The target was a helix-turn-helix transcriptional regulator from Gammaproteobacteria.

Target sequence: MTDGQSLLVYAPTFCPRDHWQRVLPGVRLFETSQHLPPPSDGHVLWLCSDLSDWQDVSQSWSRSGSRVVVLTREPQSGEMNLALASGARAYVPALANKEVFQQVGESVNSGGLWFPEDMLGNLLKMVSHALDKGTRRRVEVDLSMLTAREKEVALHASKGSTNRQIADALGITERTVKEHMGSVFRKLGVRDRMQLMLLVTGQRGAGEGNDVYQAQ

Starting nanobody, numbered sequentially along the chain: EVQLVESGGGVVQPGGSLRLSCAASGFTFSLYDMHWVRQAPGKGPEWVSSIFQLVDVELYADSVKGRFTISRDNSKNTLYLQMNSLRPEDTALYYCARTPHPSPDPDEILRNIDYSSQGTLVTVSS

The predicted pose of the binder on its target:
């Protein structure tokens, strides 16, 4: 696990600092978003949802290429949806054990996602129902624009596979997976992996959503 | 402080049109699903329309499909409802609301509203 620097920002109302120093050795702790360094694609930001501006911070840092993990005192579906919508790659109990923090870190650094399976599954079902019942403003992004290899990469990514897992499954390098992912994003007009997952789920129906993450 | 402030209500003849606006502040508007809800005199709240942020989809109650159009402009933090071919039964207090996650079920949407506006009156009468 040799990845970007871990930064953790928390609110004064909930600050189990000893826990986080133990589960994330070397983490830099911040009591306010105002003291965070400029976002960078080399960072993993562990962001407590107790922080009053956590939604804006998550959105800003995700748009700048940082990997955001939202830490929560008590998982709730509405809060998870806001974390996901803001670009966070993970939604994790703040007092989870070291093994969970390690697995989450590895997953997001490898291009994966980490969300509670039951909550994400329910969200994907709601999205599928909305697509069935709703009036689509614009749409018609189909997978036929992709090469065969890009399609394979996109389908694995849409199920929550990390870049390493995709590389292993397809017999290619992680660098090649990243290049294919970039092309997939461009051809399909999606901004990131989460948008890709939502697009593919909407075309395939309810049965595909249950394999998108590893629950703790 | 979360604020939702609507405008555009008024009195209109049957067959007429109105456009409602809902200006949002105090929260990250682009992250929330947004809804229009109405309450006719003597009745409970009735879900009218929803626009989702995770997918490009709008939902409408059967009673307004084809006549009403919901839209949003995230750069202006504003939600809209274009109401055409208005009928006397559309007379109601209209308000906008947000939810933190999608649901296509109207009863669940109403239960999950965590903040709503005060409402603007729309009266459709001859």
């Amino acid at each position: 696990m040799t990845d970007g620097q871990s930064l953790l920002v928390y609110a004064p109302t909930f600050c189990p600092r000893d826990h986080w120093q133990r589960v994330l050795p070397g983490v830099r702790l911040f009591e306010t978003s105002q003291h965070l360094p400029p976002p960078s694609d080399g960072h993993v930001l562990w962001l407590c949802s107790d922080l009053s501006d956590w939604q804006d911070v998550s959105q800003s840092w995700s748009r700048s290429g940082s990997r955001v993990v939202v830490l929560t005192r008590e998982p709730q579906s509405g809060e998870m949806n806001l974390a996901l919508a803001s670009g966070a790659r993970a939604y994790v109990p703040a007092l989870a054990n070291k093994e969970v923090f390690q697995q989450v870190g590895e997953s997001v650094n490898s291009g994966g996602l980490w969300f509670p399976e039951d909550m994400l599954g329910n969200l994907l079902k709601m999205v599928s129902h909305a697509l069935d019942k709703g009036t689509r403003r614009r749409v018609e992004v189909d997978l036929s624009m992709l090469t065969a290899r890009e399609k394979e990469v996109a389908l694995h990514a849409s199920k929550g596979s990390t870049n390493r897992q995709i590389a292993d499954a397809l017999g290619i390098t992680e660098r090649t997976v990243k290049e294919h992912m970039g092309s997939v994003f461009r051809k399909l007009g999606v901004r990131d992996r989460m948008q890709l997952m939502l697009l593919v789920t909407g075309q395939r129906g309810a049965g595909e959503g249950n394999d998108v993450y590893q629950a703790q | 402080e979360v604020q939702l402030v609507e405008s555009g209500g008024g009195v209109v003849q049957p067959g007429g049109s109105l456009r409602l606006s809902c200006a949002a502040s105090g929260f990250t508007f682009s992250l929330y699903d947004m809804h229009w809800v109405r309450q006719a005199p003597g009745k409970g709240p009735e879900w009218v329309s929803s626009i989702f942020q995770l997918v490009d989809v709008e939902l409408y109650a059967d009673s307004v499909k084809g006549r009403f159009t919901i839209s949003r402009d995230n750069s202006k933090n504003t939600l809209y409802l274009q109401m055409n071919s208005l009928r006397p039964e559309d007379t109601a207090l209209y308000y906008c609301a947000r939810t933190p996650h999608p649901s296509p079920d109207p009863d669940e949407i109403l239960r999950n509203i965590d903040y709503s506006s005060q409402g603007t009156l729309v009266t459709v009468s001859s």

Every structure described here, and every gain, loss or lack of change in binding, was computed rather than measured.

## Variant 1: Leu59 to Trp

Mutating binder Leu59 to Trp, at the edge of CDR2, left computed binding about the same. Leucine lay against target Lys133 and Gly134. Tryptophan kept both contacts, touched target Ala130 and hydrogen-bonded to its backbone, while binder Pro104 lost contact with target His129. These changes may have offset each other, and the starting design remained the current lead.

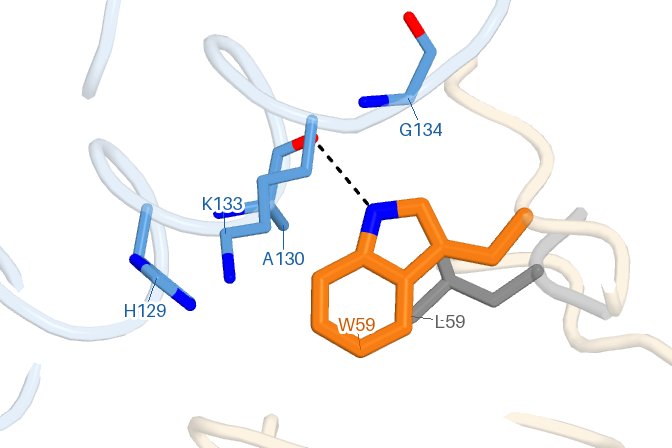
Leu59 to Trp near target His129, Ala130, Lys133 and Gly134, with the old side chain in gray, the new one in orange and target residues in blue. Only one of the repeated predictions is pictured each time, with dashes for its possible hydrogen bonds; a bond that most other predictions lack is treated as absent in the text.

## Variant 2: Ser30 to Thr

With Ser30 to Thr in CDR1, the nanobody was far less likely to bind, by the model. Serine had formed a hydrogen bond with target Gln59. Threonine also has a hydroxyl, so its extra methyl group may have crowded the site, but the variant could not be placed reliably enough to tell.

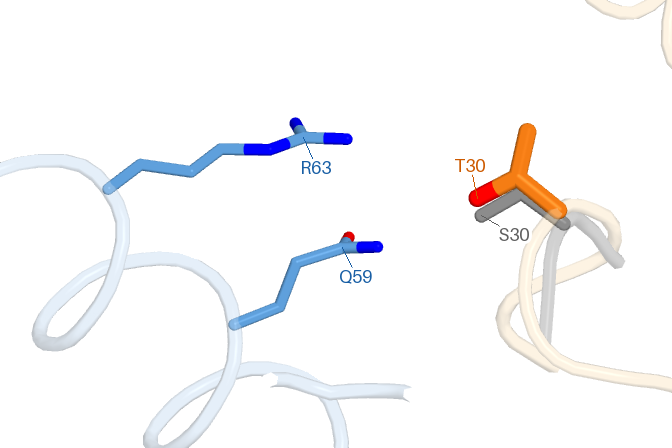
Ser30 to Thr, overlaid on the current lead's pose, with target Gln59 and Arg63.

## Variant 3: Pro104 to Gly

Pro104 to Gly in CDR3 made no appreciable difference to predicted binding. Proline had rested on target His129, whereas glycine only grazed His129 and Lys133. Neither the ring's contact nor its rigidity appeared to contribute much, and the mutation was not kept.

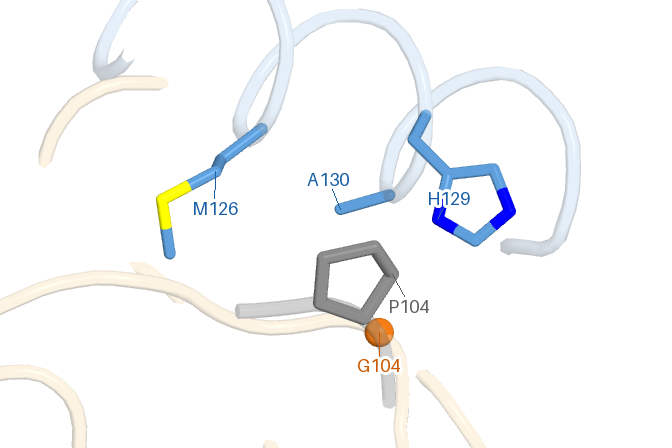
Pro104 to Gly beside target Met126, His129 and Ala130.

## Variant 4: Asp56 to Ser

Computed binding went down when binder Asp56, in CDR2, was mutated to Ser. Aspartate had lain against target Arg137, paired with it through a main-chain hydrogen bond, and also hydrogen-bonded to the backbone of target Arg138. No dependable complex was obtained, but the shorter, neutral serine plausibly suited this arginine-rich loop less well.

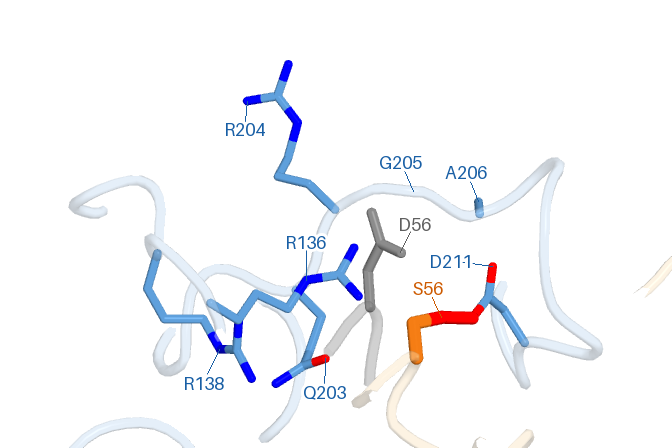
Binder Asp56 to Ser, with target residues including Arg136, Arg138 and Arg204.

## Variant 5: Pro102 to Ala

The CDR3 mutation Pro102 to Ala was predicted to make binding much weaker. Proline had sat against target Leu123, and without it the binding geometry was uncertain. Alanine offers less nonpolar surface and allows the backbone more freedom, either of which could have been responsible.

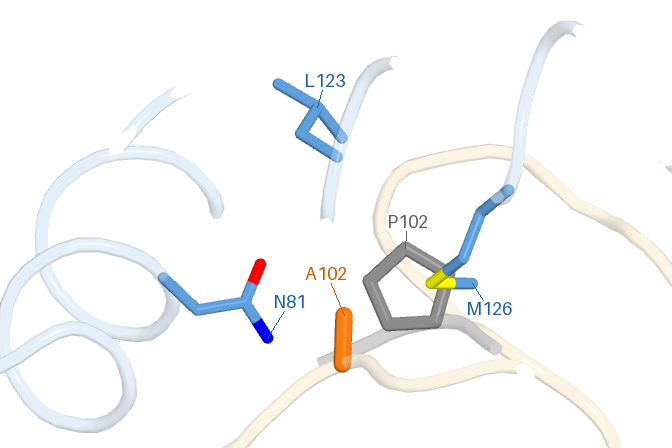
Pro102 to Ala with target Asn81, Leu123 and Met126.

## Variant 6: Leu54 to Lys

Changing Leu54 to Lys in CDR2 sent computed binding sharply down. Leucine had occupied a hydrophobic patch formed by target Ala85, Leu123 and Leu198. The model found no convincing arrangement for the variant, probably because burying a charge among these nonpolar side chains is costly.

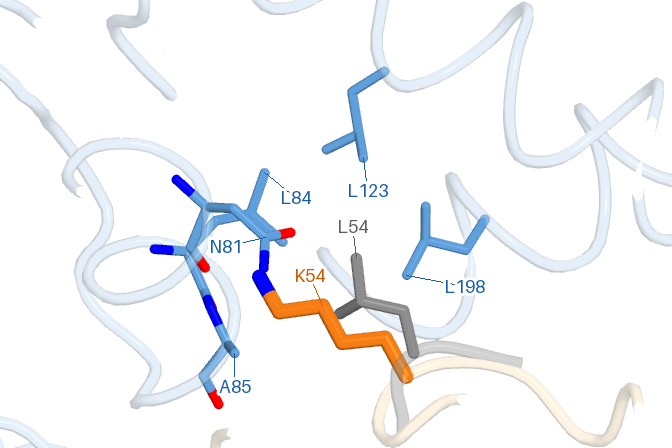
Leu54 to Lys, superimposed on the current lead's pose, with target Asn81, Leu84, Ala85, Leu123 and Leu198.

## Variant 7: Glu58 to Asn

The variant carrying Glu58 to Asn in CDR2 was predicted to bind far more weakly. Glutamate had made a main-chain hydrogen bond with target Thr135 and had lain along target Arg137, forming a salt bridge. Asparagine is shorter and uncharged, and may also have disturbed the backbone pairing. With the variant's placement in doubt, these effects could not be separated.

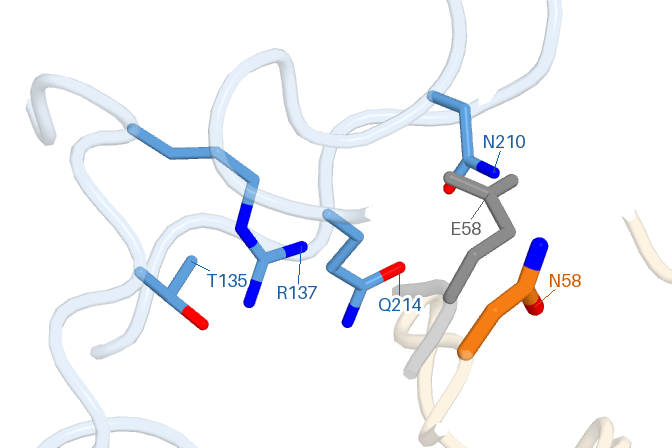
Glu58 to Asn with target Thr135, Arg137, Asn210 and Gln214.

## Variant 8: Tyr32 to Asp

Tyr32 to Asp in CDR1 made binding much less likely, by the model. Tyrosine had both hydrogen-bonded to target Gln55 and covered target Leu82. The variant gave no trustworthy structure, but aspartate was presumably too short for the first role and too polar for the second.

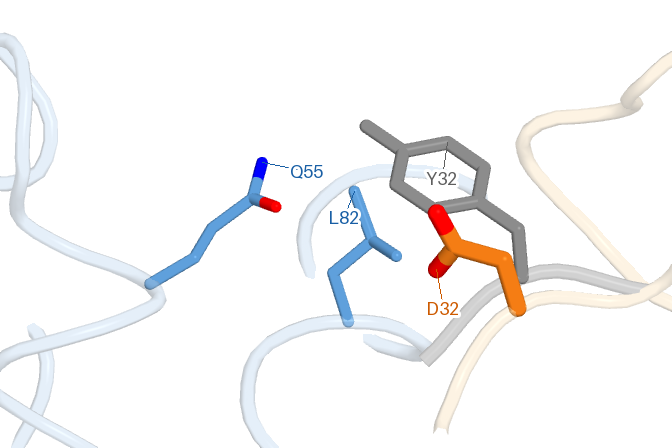
Tyr32 to Asp, laid over the current lead's pose, with target Gln55 and Leu82.

## Variant 9: Val57 to Leu

Mutation of Val57 to Leu in CDR2 caused a large drop in computed binding. Valine had fitted against target Leu131 and Gly134, where a helix gives way to a loop. Leucine is also nonpolar but is longer and branches farther from the backbone. A shape mismatch was therefore plausible, although the model settled on no clear binding mode.

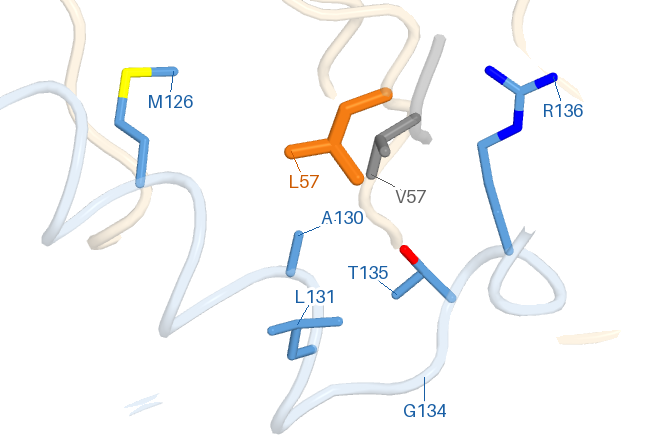
Val57 to Leu, with target residues including Ala130, Leu131 and Gly134.

## Variant 10: Glu58 to Ala

With Glu58 to Ala, the nanobody was predicted to bind more weakly. Alanine could not reproduce glutamate's side-chain contacts with target Arg137, and the complex was too uncertain to show whether the backbone bond to target Thr135 survived. The penalty was smaller than with asparagine, which suggested that charge was not the only factor.

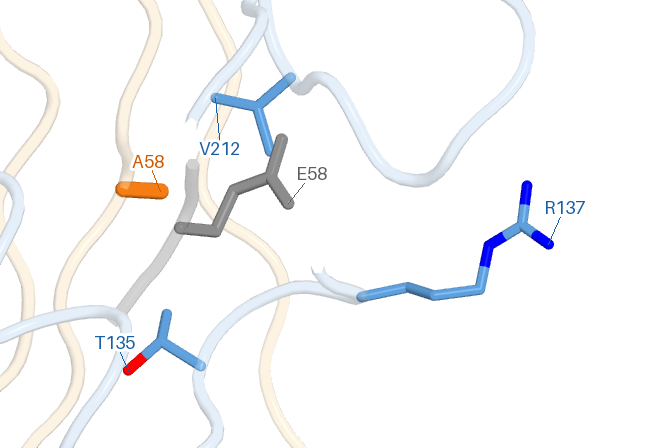
Glu58 to Ala with target Thr135, Arg137 and Val212.

## Variant 11: Pro100 to Ala

Pro100 to Ala in CDR3 raised computed binding, and this variant became the current lead. Alanine preserved proline's contact with target Gly78 and its backbone hydrogen bond to target Asn81, and additionally reached target Leu82. Binder His101 no longer touched Asn81. Removing the ring may have let the loop settle more comfortably against this helix.

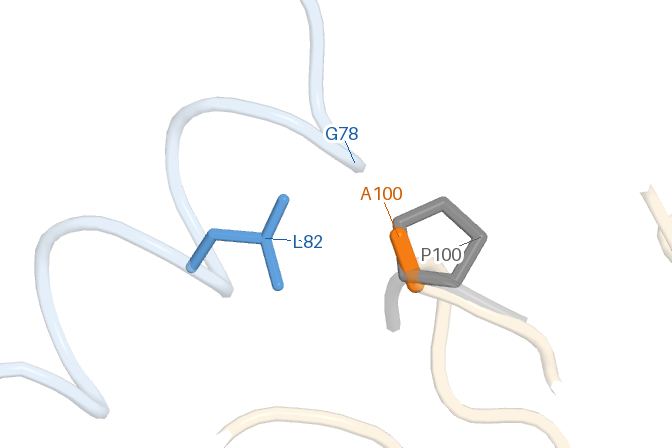
Pro100 to Ala beside target Gly78 and Leu82.

## Variant 12: Phe52 to Leu

Adding Phe52 to Leu in CDR2 gave a variant predicted to bind more tightly, and the mutation was carried forward with Ala100. Phenylalanine had pressed on target Ala130, which leucine hardly reached. Elsewhere, binder Tyr32 gained packing against target Gln55. The smaller side chain may have eased the fit of neighboring loops, but the local contacts did not explain the gain.

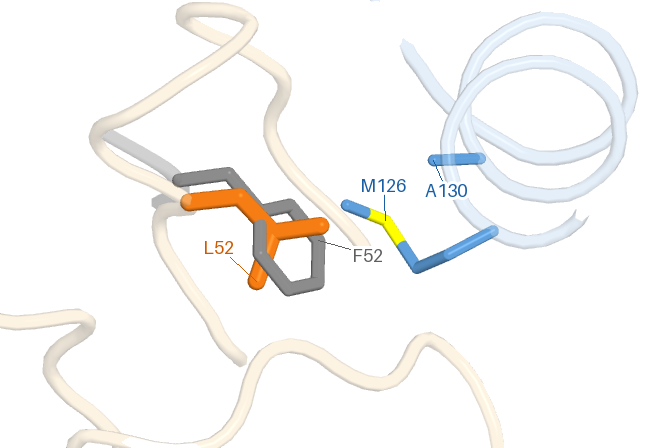
Phe52 to Leu near target Met126 and Ala130.

## Variant 13: Pro104 to Thr

By the model, Pro104 to Thr made the nanobody more likely to bind, and it joined Ala100 and Leu52 in the current lead. Proline had by then contacted target His129 and Ala130. Threonine lay against target Met126 and Ala130 and hydrogen-bonded to His129, while binder Val55 gained contact with target Leu199. Since glycine had been neutral here, the benefit probably came from threonine's hydroxyl and methyl groups more than from the removal of proline.

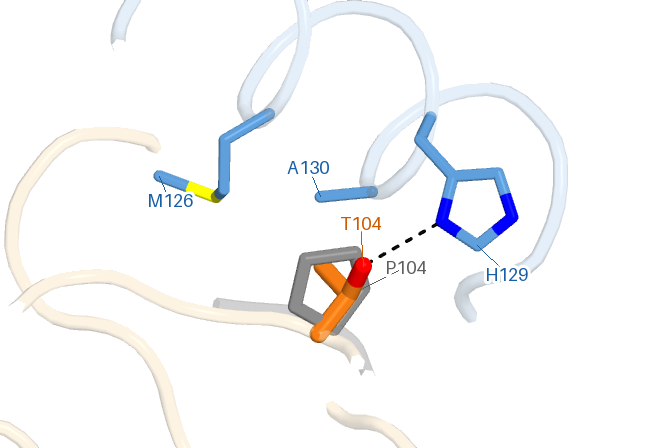
Pro104 to Thr with target Met126, His129 and Ala130.

## Variant 14: Val57 to Asn

Val57 to Asn lowered computed binding and was not kept. In the current lead, valine touched target Ala130 and Gly134. Asparagine hydrogen-bonded to the Ala130 backbone and contacted target Leu131 and Gly134, and binder Asp56 gained interactions with target Arg136, including a salt bridge. However, binder Leu54 lost a backbone hydrogen bond to target Gln195, and binder Val55 parted from target Leu199. The new polar contacts apparently did not make up for a poorer seating of these hydrophobic residues.

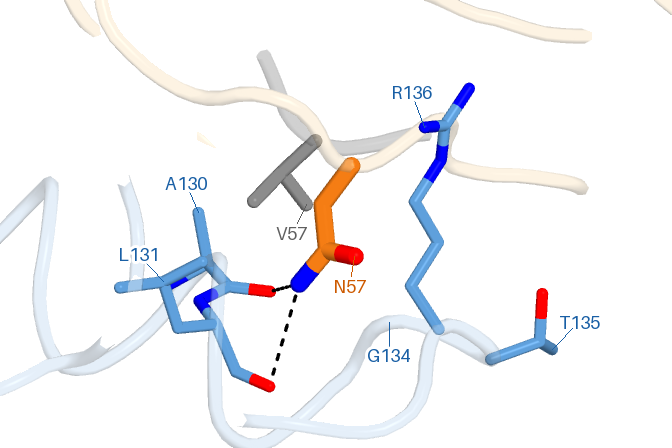
Val57 to Asn with target Ala130, Leu131, Gly134, Thr135 and Arg136.

## Variant 15: Glu58 to Leu

After Glu58 to Leu, predicted binding was essentially unchanged, and the current lead was retained. Leucine kept the main-chain hydrogen bond with target Thr135 but lost contact with target Arg137, with which glutamate no longer formed a salt bridge in this background. Binder Val55 gained a backbone hydrogen bond to target Arg136, and binder Val57 also touched that residue. These contacts may have compensated, although the changed background limited comparison with asparagine and alanine.

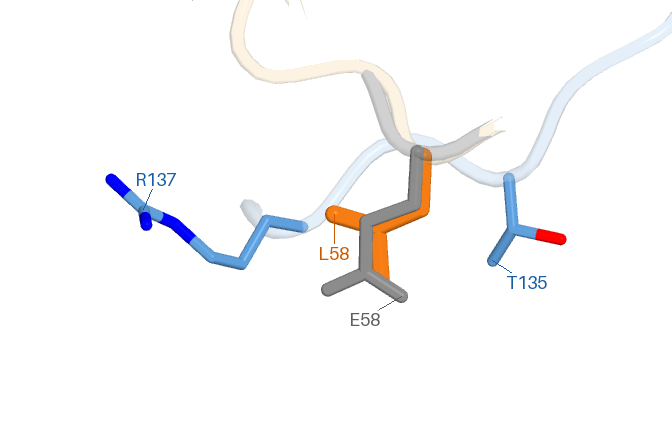
Glu58 to Leu beside target Thr135 and Arg137.

## Final design and target preferences

The best design was variant 13, which combined Phe52 to Leu, Pro100 to Ala and Pro104 to Thr. It was predicted to bind much more tightly than the starting nanobody, through a confidently modelled interface.

Final sequence: EVQLVESGGGVVQPGGSLRLSCAASGFTFSLYDMHWVRQAPGKGPEWVSSILQLVDVELYADSVKGRFTISRDNSKNTLYLQMNSLRPEDTALYYCARTAHPSTDPDEILRNIDYSSQGTLVTVSS

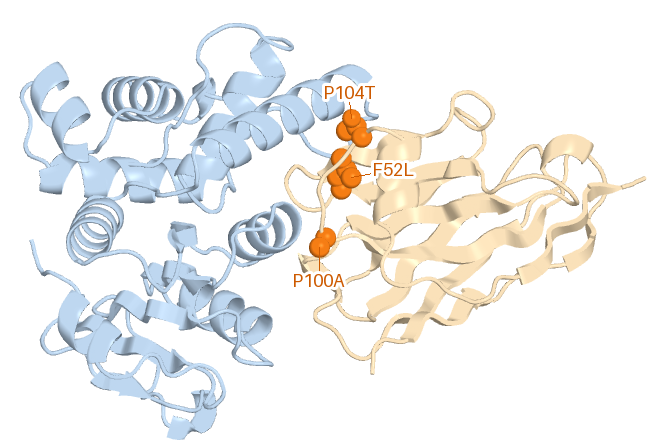
The final complex, with the target in pale blue, the binder in pale orange and the side chains that differ from the start as orange spheres.

The predictions favored a hydrophobic center, with binder Leu54 on target Leu123 and Leu198, binder Pro102 also on Leu123, and the unvaried binder Val55 on target Val127 and Leu199. In CDR1, they favored a small hydroxyl side chain at position 30 for target Gln59, and tyrosine at 32 to span target Gln55 and Leu82. Along the target's basic loop, the preferred binder residues were an acidic Asp56, a compact Val57, and glutamate or leucine at 58 with its backbone paired to target Thr135. Computed binding also benefited from leucine in place of phenylalanine at binder position 52, a small alanine at 100, and a threonine at 104 able to hydrogen-bond to target His129.

The binder changes to avoid, by the model, were a charged residue in place of Leu54 or Tyr32, a shorter neutral side chain at 56, asparagine or alanine at 58, asparagine at 57 and alanine at 102. Even one added carbon, as in Ser30 to Thr or Val57 to Leu, was strongly disfavored.